# Designing a minibinder for an ascorbate-specific EIIA component

The target is the ascorbate-specific EIIA component of the Spiroplasma phosphotransferase system, or possibly one domain of it.

Target sequence: MKLFDKKLINYTDQLVSDWQTGVHLGSQLLINHGYVTPDFPEKVIKITNELGPYYVIAPQLALLHINVDPAILKTGISFTYFKNPIIFKDEPKYYVNFCLALAAVDGDSHMGLLQAVATLFTNQQFLQDLKNCSSQKELVKIIKKYDK

Its binding site combines a helical surface, including M111, L114, Q115, A118 and T119, with loops spanning Y54 to A58 and H65 to V68.

Starting binder, 66 residues: MSLEERKERLKEFLREQLPGMTDSEVDKVVDKFVAKPPAEARILVRGYLHYKGVSDEKFKAFRKNQ

Predicted structure:
Amino acid sequence: MKLFDKKLINYTDQLVSDWQTGVHLGSQLLINHGYVTPDFPEKVIKITNELGPYYVIAPQLALLHINVDPAILKTGISFTYFKNPIIFKDEPKYYVNFCLALAAVDGDSHMGLLQAVATLFTNQQFLQDLKNCSSQKELVKIIKKYDK
Amino acid sequence: MSLEERKERLKEFLREQLPGMTDSEVDKVVDKFVAKPPAEARILVRGYLHYKGVSDEKFKAFRKNQ
């Protein structure tokens, strides 16, 4: 796997009661592995309240991120797959199953991660396999197949 | 609209929204975006603009006026 690290991939069928909880859950892998501090999801929520869910960048896909900030400790990306989608607004285009959280210490590393995300999440066969995903093992297997 | 016209309009938009970028930085970023298929370019542009703090509304307005 080139873009993703196995320890930063999680499948959950947990019900998400509100989008703020979704942002916290979607940030948890980066927090637990020392990529960001707990301030990271709080800052995402603050910006969301001001600007809306700007990080919902494609169908079912969110890319949680903030500008360079003391909350970012290391460059990395996580993938939390929400079987039960995060509903950022009551419109289908804001329903998110694929929650990526991106931490970048500089603009070049941010652009590198973003390019890899854009390539992977526009691969129609990858998206079709994700649609049928029902477990952590399947998620890891699917990502290993396409993330080369 | 030609590929060169689309490049120039995107460069103009980036310079307007991100006045701290040099012409070289704008050229580099635009070349990366237009080298990609349209669906991929859309994710790249939106992700980059969001990272830079540019609202999605301003980008959508730009796309509508092309």

The binder meets this site mainly through its third helix. All structures and binding effects here come from computation, not measurement. Each round makes replacements in the parent sequence, the best binder so far.

## Round 1: E to I at position 40, R to I at position 46

Computed binding goes down sharply. In binder helix 3, E40 hydrogen bonds to target T119, and R46 to the backbone of target V56. Isoleucine's side chain can make neither bond, a plausible cause, though the variant cannot be placed reliably on the target.

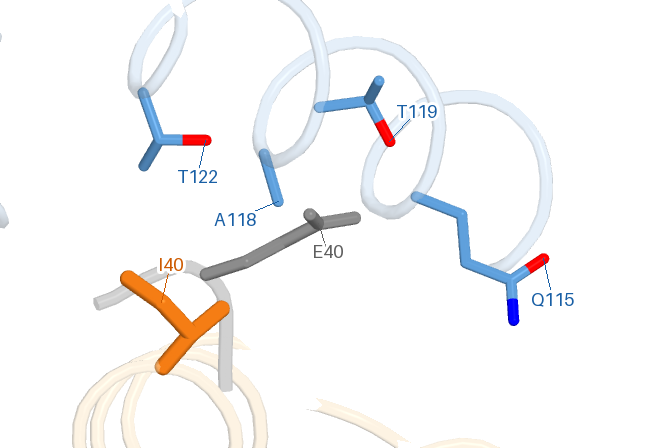
E to I at position 40 near target A118 and T119, with the old side chain gray, the new one orange and target residues blue. Throughout, dashed lines are the polar contacts of just the one model drawn; the text follows the consensus of the predictions, so the two can differ.

## Round 2: F to Y at position 33, R to I at position 46

This pair lowers computed binding. Binder F33, in helix 2, rests against target M111. Tyrosine adds a hydroxyl at this nonpolar contact, while isoleucine again removes a hydrogen bond donor. Either could matter, and the new arrangement is uncertain.

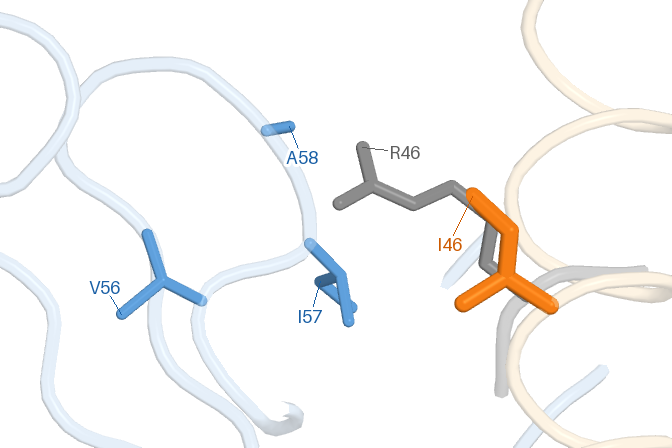
R to I at position 46 beside target V56, I57 and A58.

## Round 3: G to Y at position 47, K to F at position 60

Computed binding goes down. Binder G47, in helix 3, only grazes target H65, H110 and L114, while binder loop residue K60 lies near the like charge of target K93. No dependable complex emerges, but crowding by tyrosine may outweigh any relief from repulsion.

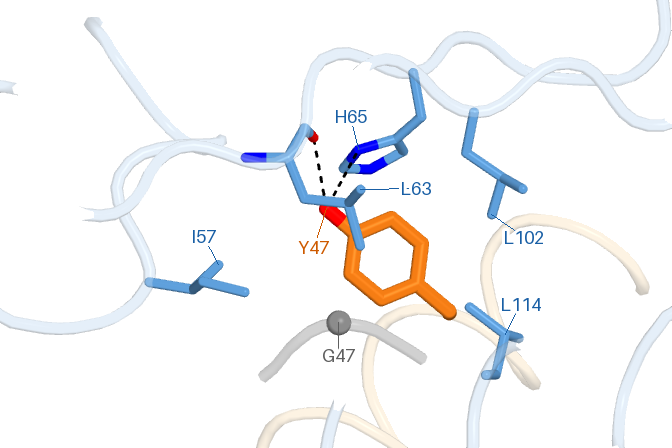
G to Y at position 47 among target I57, H65 and L114.

## Round 4: F to L at position 33, K to Q at position 60

Computed binding holds about level, and the parent sequence stays. Leucine preserves the contact with target M111, suggesting that a ring is optional here. Glutamine removes the charge pairing with target K93, but binder Y51 loses its packing and backbone hydrogen bond with target H65.

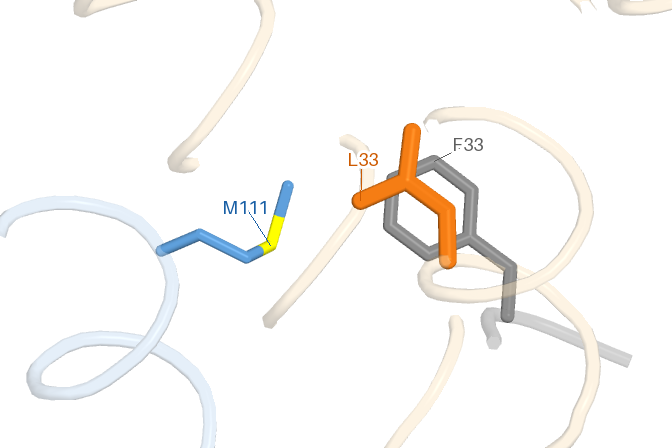
F to L at position 33 against target M111.

## Round 5: R to G at position 46, Y to I at position 48

Computed binding falls steeply. Glycine gives up the side chain that meets target V56 and I57, and isoleucine replaces a ring lying on target M111. Glycine also tends to loosen helices. Without a trustworthy model of the variant, these explanations remain tentative.

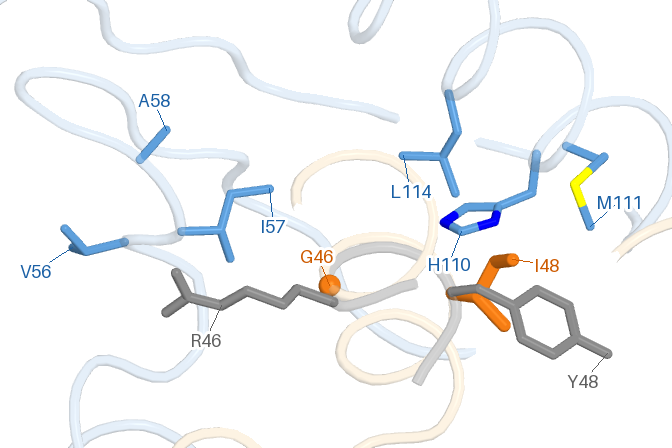
R to G at position 46 and Y to I at position 48, with target V56, I57 and M111.

## Round 6: L to V at position 14, L to A at position 18

Computed binding goes up, and both replacements enter the parent sequence. Neither position, in helix 1 and a loop respectively, steadily touches the target before or after. The binder shifts, however, bringing its I43 onto target T122 and its V54 onto target N67. Binder K60 leaves target K93, and binder Y51 loses its backbone hydrogen bond to target H65. The benefit therefore seems indirect.

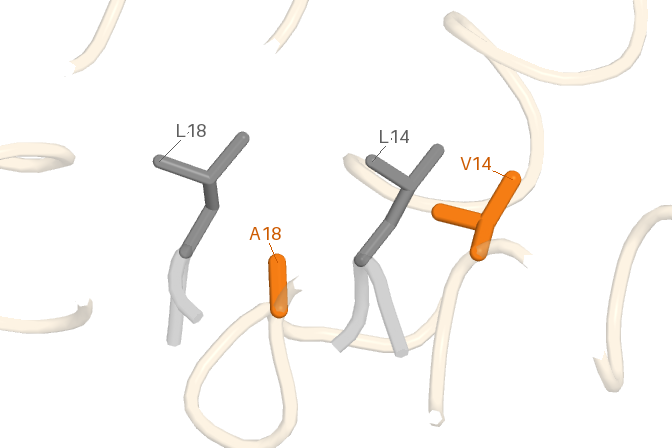
L to V at position 14 and L to A at position 18, with no target residue near enough to draw.

## Round 7: Y to L at position 48, K to Q at position 60

A large drop in computed binding follows. Leucine still meets target M111, and position 60 merely trades a glancing contact with target E50 for one with target L51. The contacts do not explain the loss. Since glutamine was tolerated in round 4, on an earlier parent sequence, suspicion falls on the missing tyrosine.

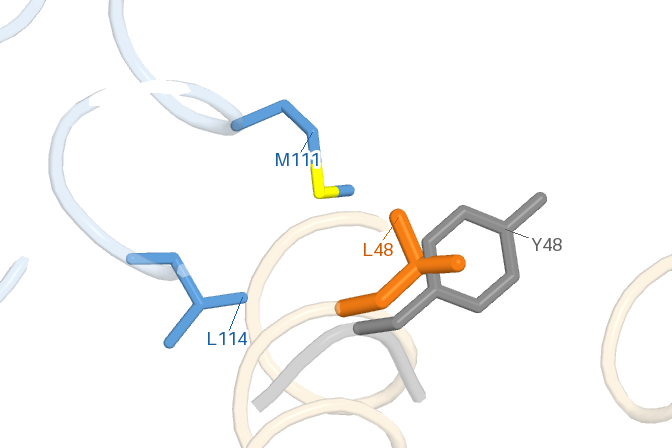
Y to L at position 48 beside target M111 and L114.

## Round 8: E to L at position 40, G to L at position 47

Computed binding goes far down. Binder E40 lies against target A118, T119 and T122, and leucine cannot reproduce its hydrogen bond to T119. At position 47, added bulk may push the helix away from target L114. Where the variant would sit is unclear.

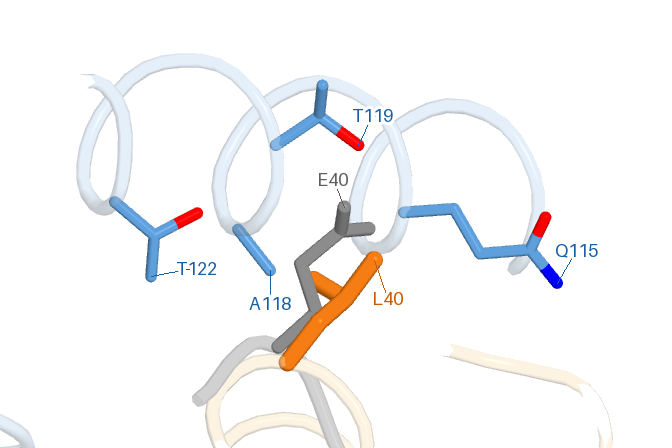
E to L at position 40 near target A118, T119 and T122.

## Round 9: L to N at position 44, V to L at position 54

Computed binding rises, and both helix 3 replacements are kept. Asparagine retains contact with target Q115 but loses L114 and A118. Leucine at 54 meets the same target residues as valine: I47, Y54, I66 and N67. It may fill this largely hydrophobic patch better, though its effect is not isolated.

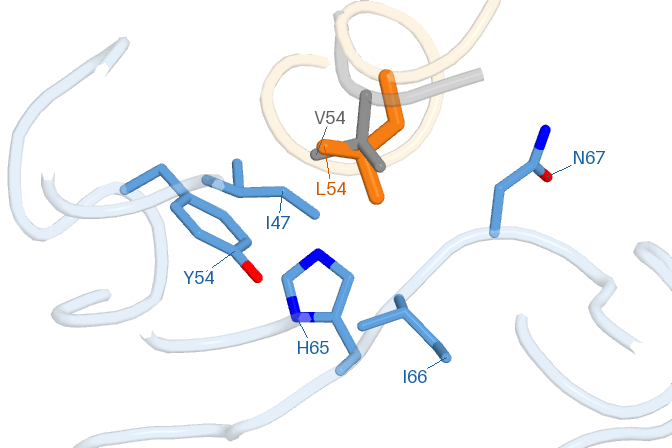
V to L at position 54 among target I47, Y54, I66 and N67.

## Round 10: N to Q at position 44, H to W at position 50

Computed binding drops heavily. Glutamine adds contact with target A118. Tryptophan, in helix 3, touches target L51 and Y54 but lacks histidine's hydrogen bond to the Y54 backbone. Binder Y51 also comes off target H65. The added packing apparently cannot repay these losses.

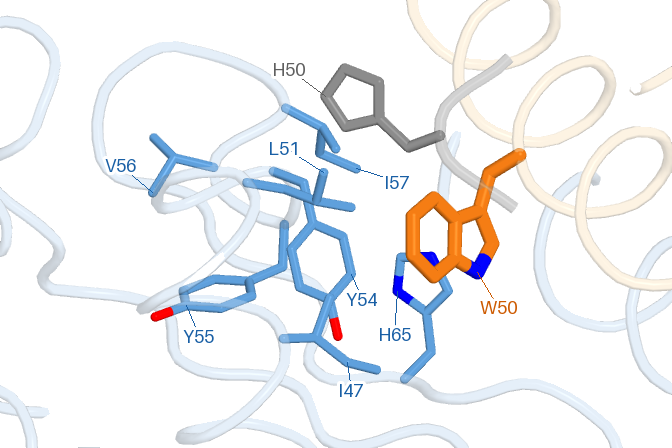
H to W at position 50 near target L51, Y54 and H65.

## Round 11: Q to E at position 17, N to L at position 44

Computed binding goes up, making this the parent sequence. The restored leucine regains target L114 and A118 alongside Q115, although binder R46 loses its hydrogen bond to target V56. Renewed nonpolar burial is a reasonable explanation. Position 17, in helix 1, has no lasting target contact either way, but its new charge could contribute.

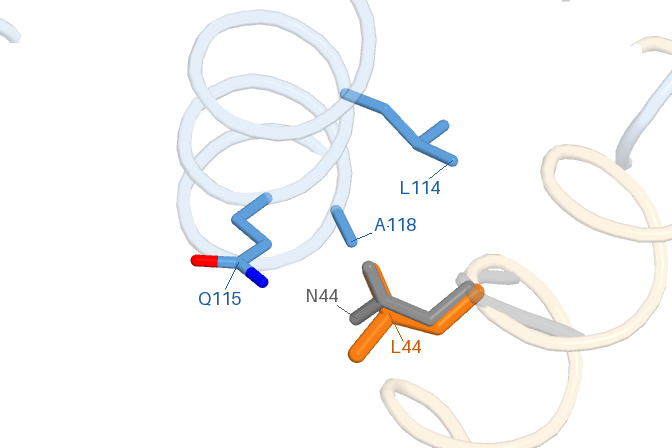
N to L at position 44 against target L114, Q115 and A118.

## Round 12: A to V at position 39, G to L at position 47

Computed binding goes down markedly. Binder A39, in helix 3, touches target T122, and binder G47 skims target I57 and L114. The variant has no reliable placement, as with every enlargement of position 47, suggesting little room there.

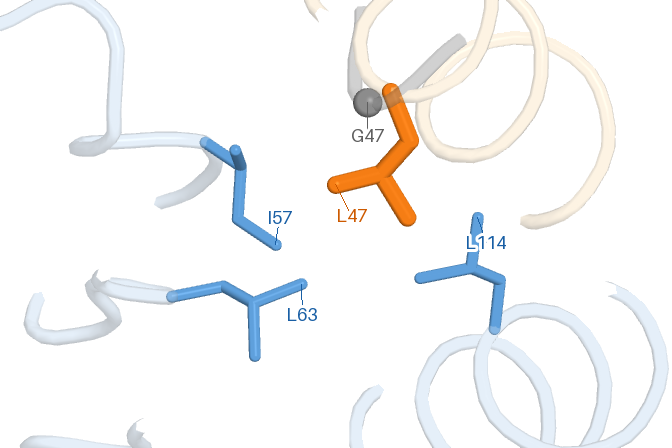
G to L at position 47 facing target I57, L63 and L114.

## Round 13: A to L at position 39, L to H at position 44

The result is much lower computed binding. Leucine may crowd target T122, while histidine brings a polar ring to the spot facing target L114 and A118. The modelled complex is too uncertain to check either idea.

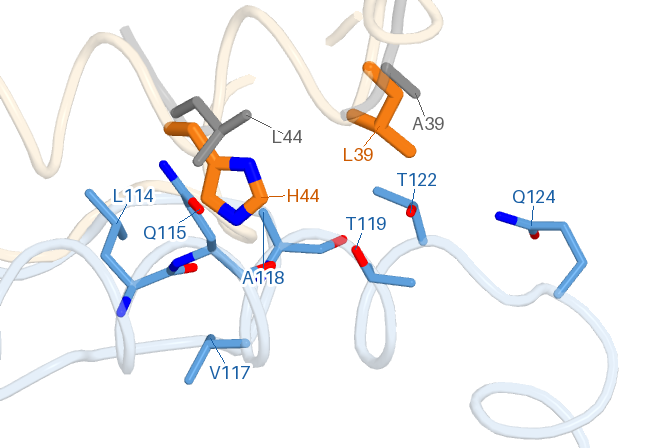
A to L at position 39 and L to H at position 44, with target L114, A118 and T122.

## Round 14: Y to L at position 51, F to Y at position 62

Computed binding falls a long way. In helix 3, leucine keeps tyrosine's contacts with target H65 and H110 but misses G107. Binder L54 trades target N67 for H65, and new contacts form with target Y55 and I57. Loop position 62 holds no target contact before or after, so losing the ring at 51 seems the likelier cause.

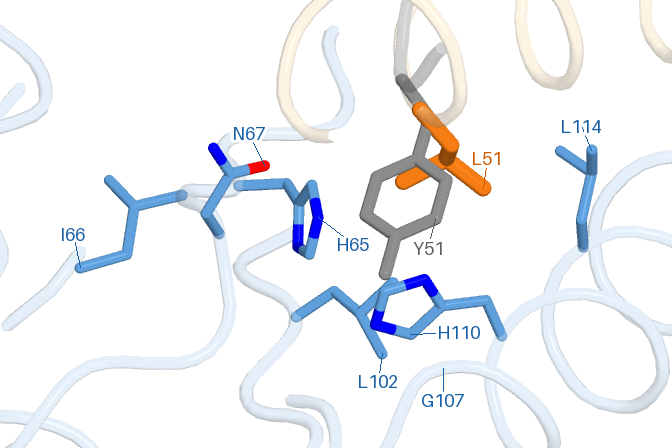
Y to L at position 51 beside target H65, G107 and H110.

## Round 15: L to D at position 44, F to A at position 62

Computed binding goes down steeply. Burying aspartate's charge where leucine covers target L114 and A118 should be costly. Binder F62 has no steady target partner, but trimming it might disturb the binder's fold. The variant's geometry is unresolved.

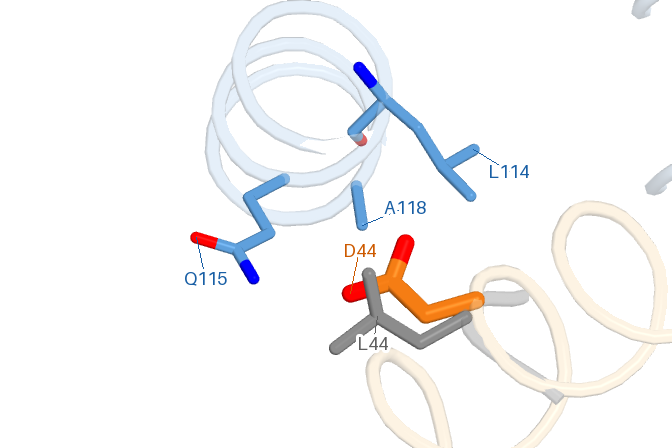
L to D at position 44 near target L114, Q115 and A118.

## Round 16: F to Q at position 33, H to Y at position 50

Computed binding declines sharply. Glutamine loses target M111. Tyrosine rests on target Y54 and I57 but, like tryptophan, forfeits the hydrogen bond to the Y54 backbone. Both losses may matter, despite a new hydrogen bond from binder E40 to target Q115.

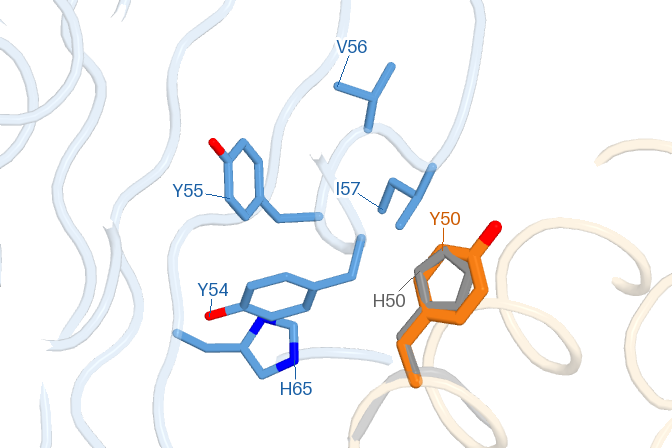
H to Y at position 50 beside target Y54 and I57.

## The final design and what the target wants

The best design comes from round 11, with computed binding far above the start and a confidently predicted interface. It carries V14, E17, A18 and L54, with position 44 back to leucine.

Final sequence: MSLEERKERLKEFVREEAPGMTDSEVDKVVDKFVAKPPAEARILVRGYLHYKGLSDEKFKAFRKNQ

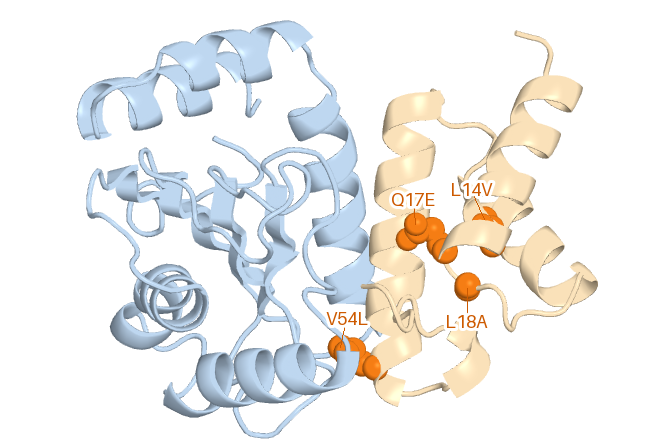
The final complex, with the target pale blue, the binder pale orange and side chains that differ from the start as orange spheres.

The predictions favor an interface carried by binder helix 3, although paired replacements leave each preference an inference. Hydrophobic side chains suit position 44, over target L114 and A118, and position 54, against target I47, Y54 and I66. Leucine serves at both, with asparagine tolerated at 44. Target M111 appears best covered by tyrosine at 48 with phenylalanine or leucine at 33, and tyrosine at 51 spans target H65, G107 and H110.

The favored polar residues are binder E40 and H50, hydrogen bonding to target T119 and the Y54 backbone respectively. Binder R46 also seems worth keeping against target I57, even without its hydrogen bond. Binder I43, never varied, adds packing on target A58, A118 and T122. The predictions favor keeping positions 39 and 47 small, and avoiding aliphatic replacements at 40, 46, 48 and 51, histidine or aspartate at 44, and larger rings at 50.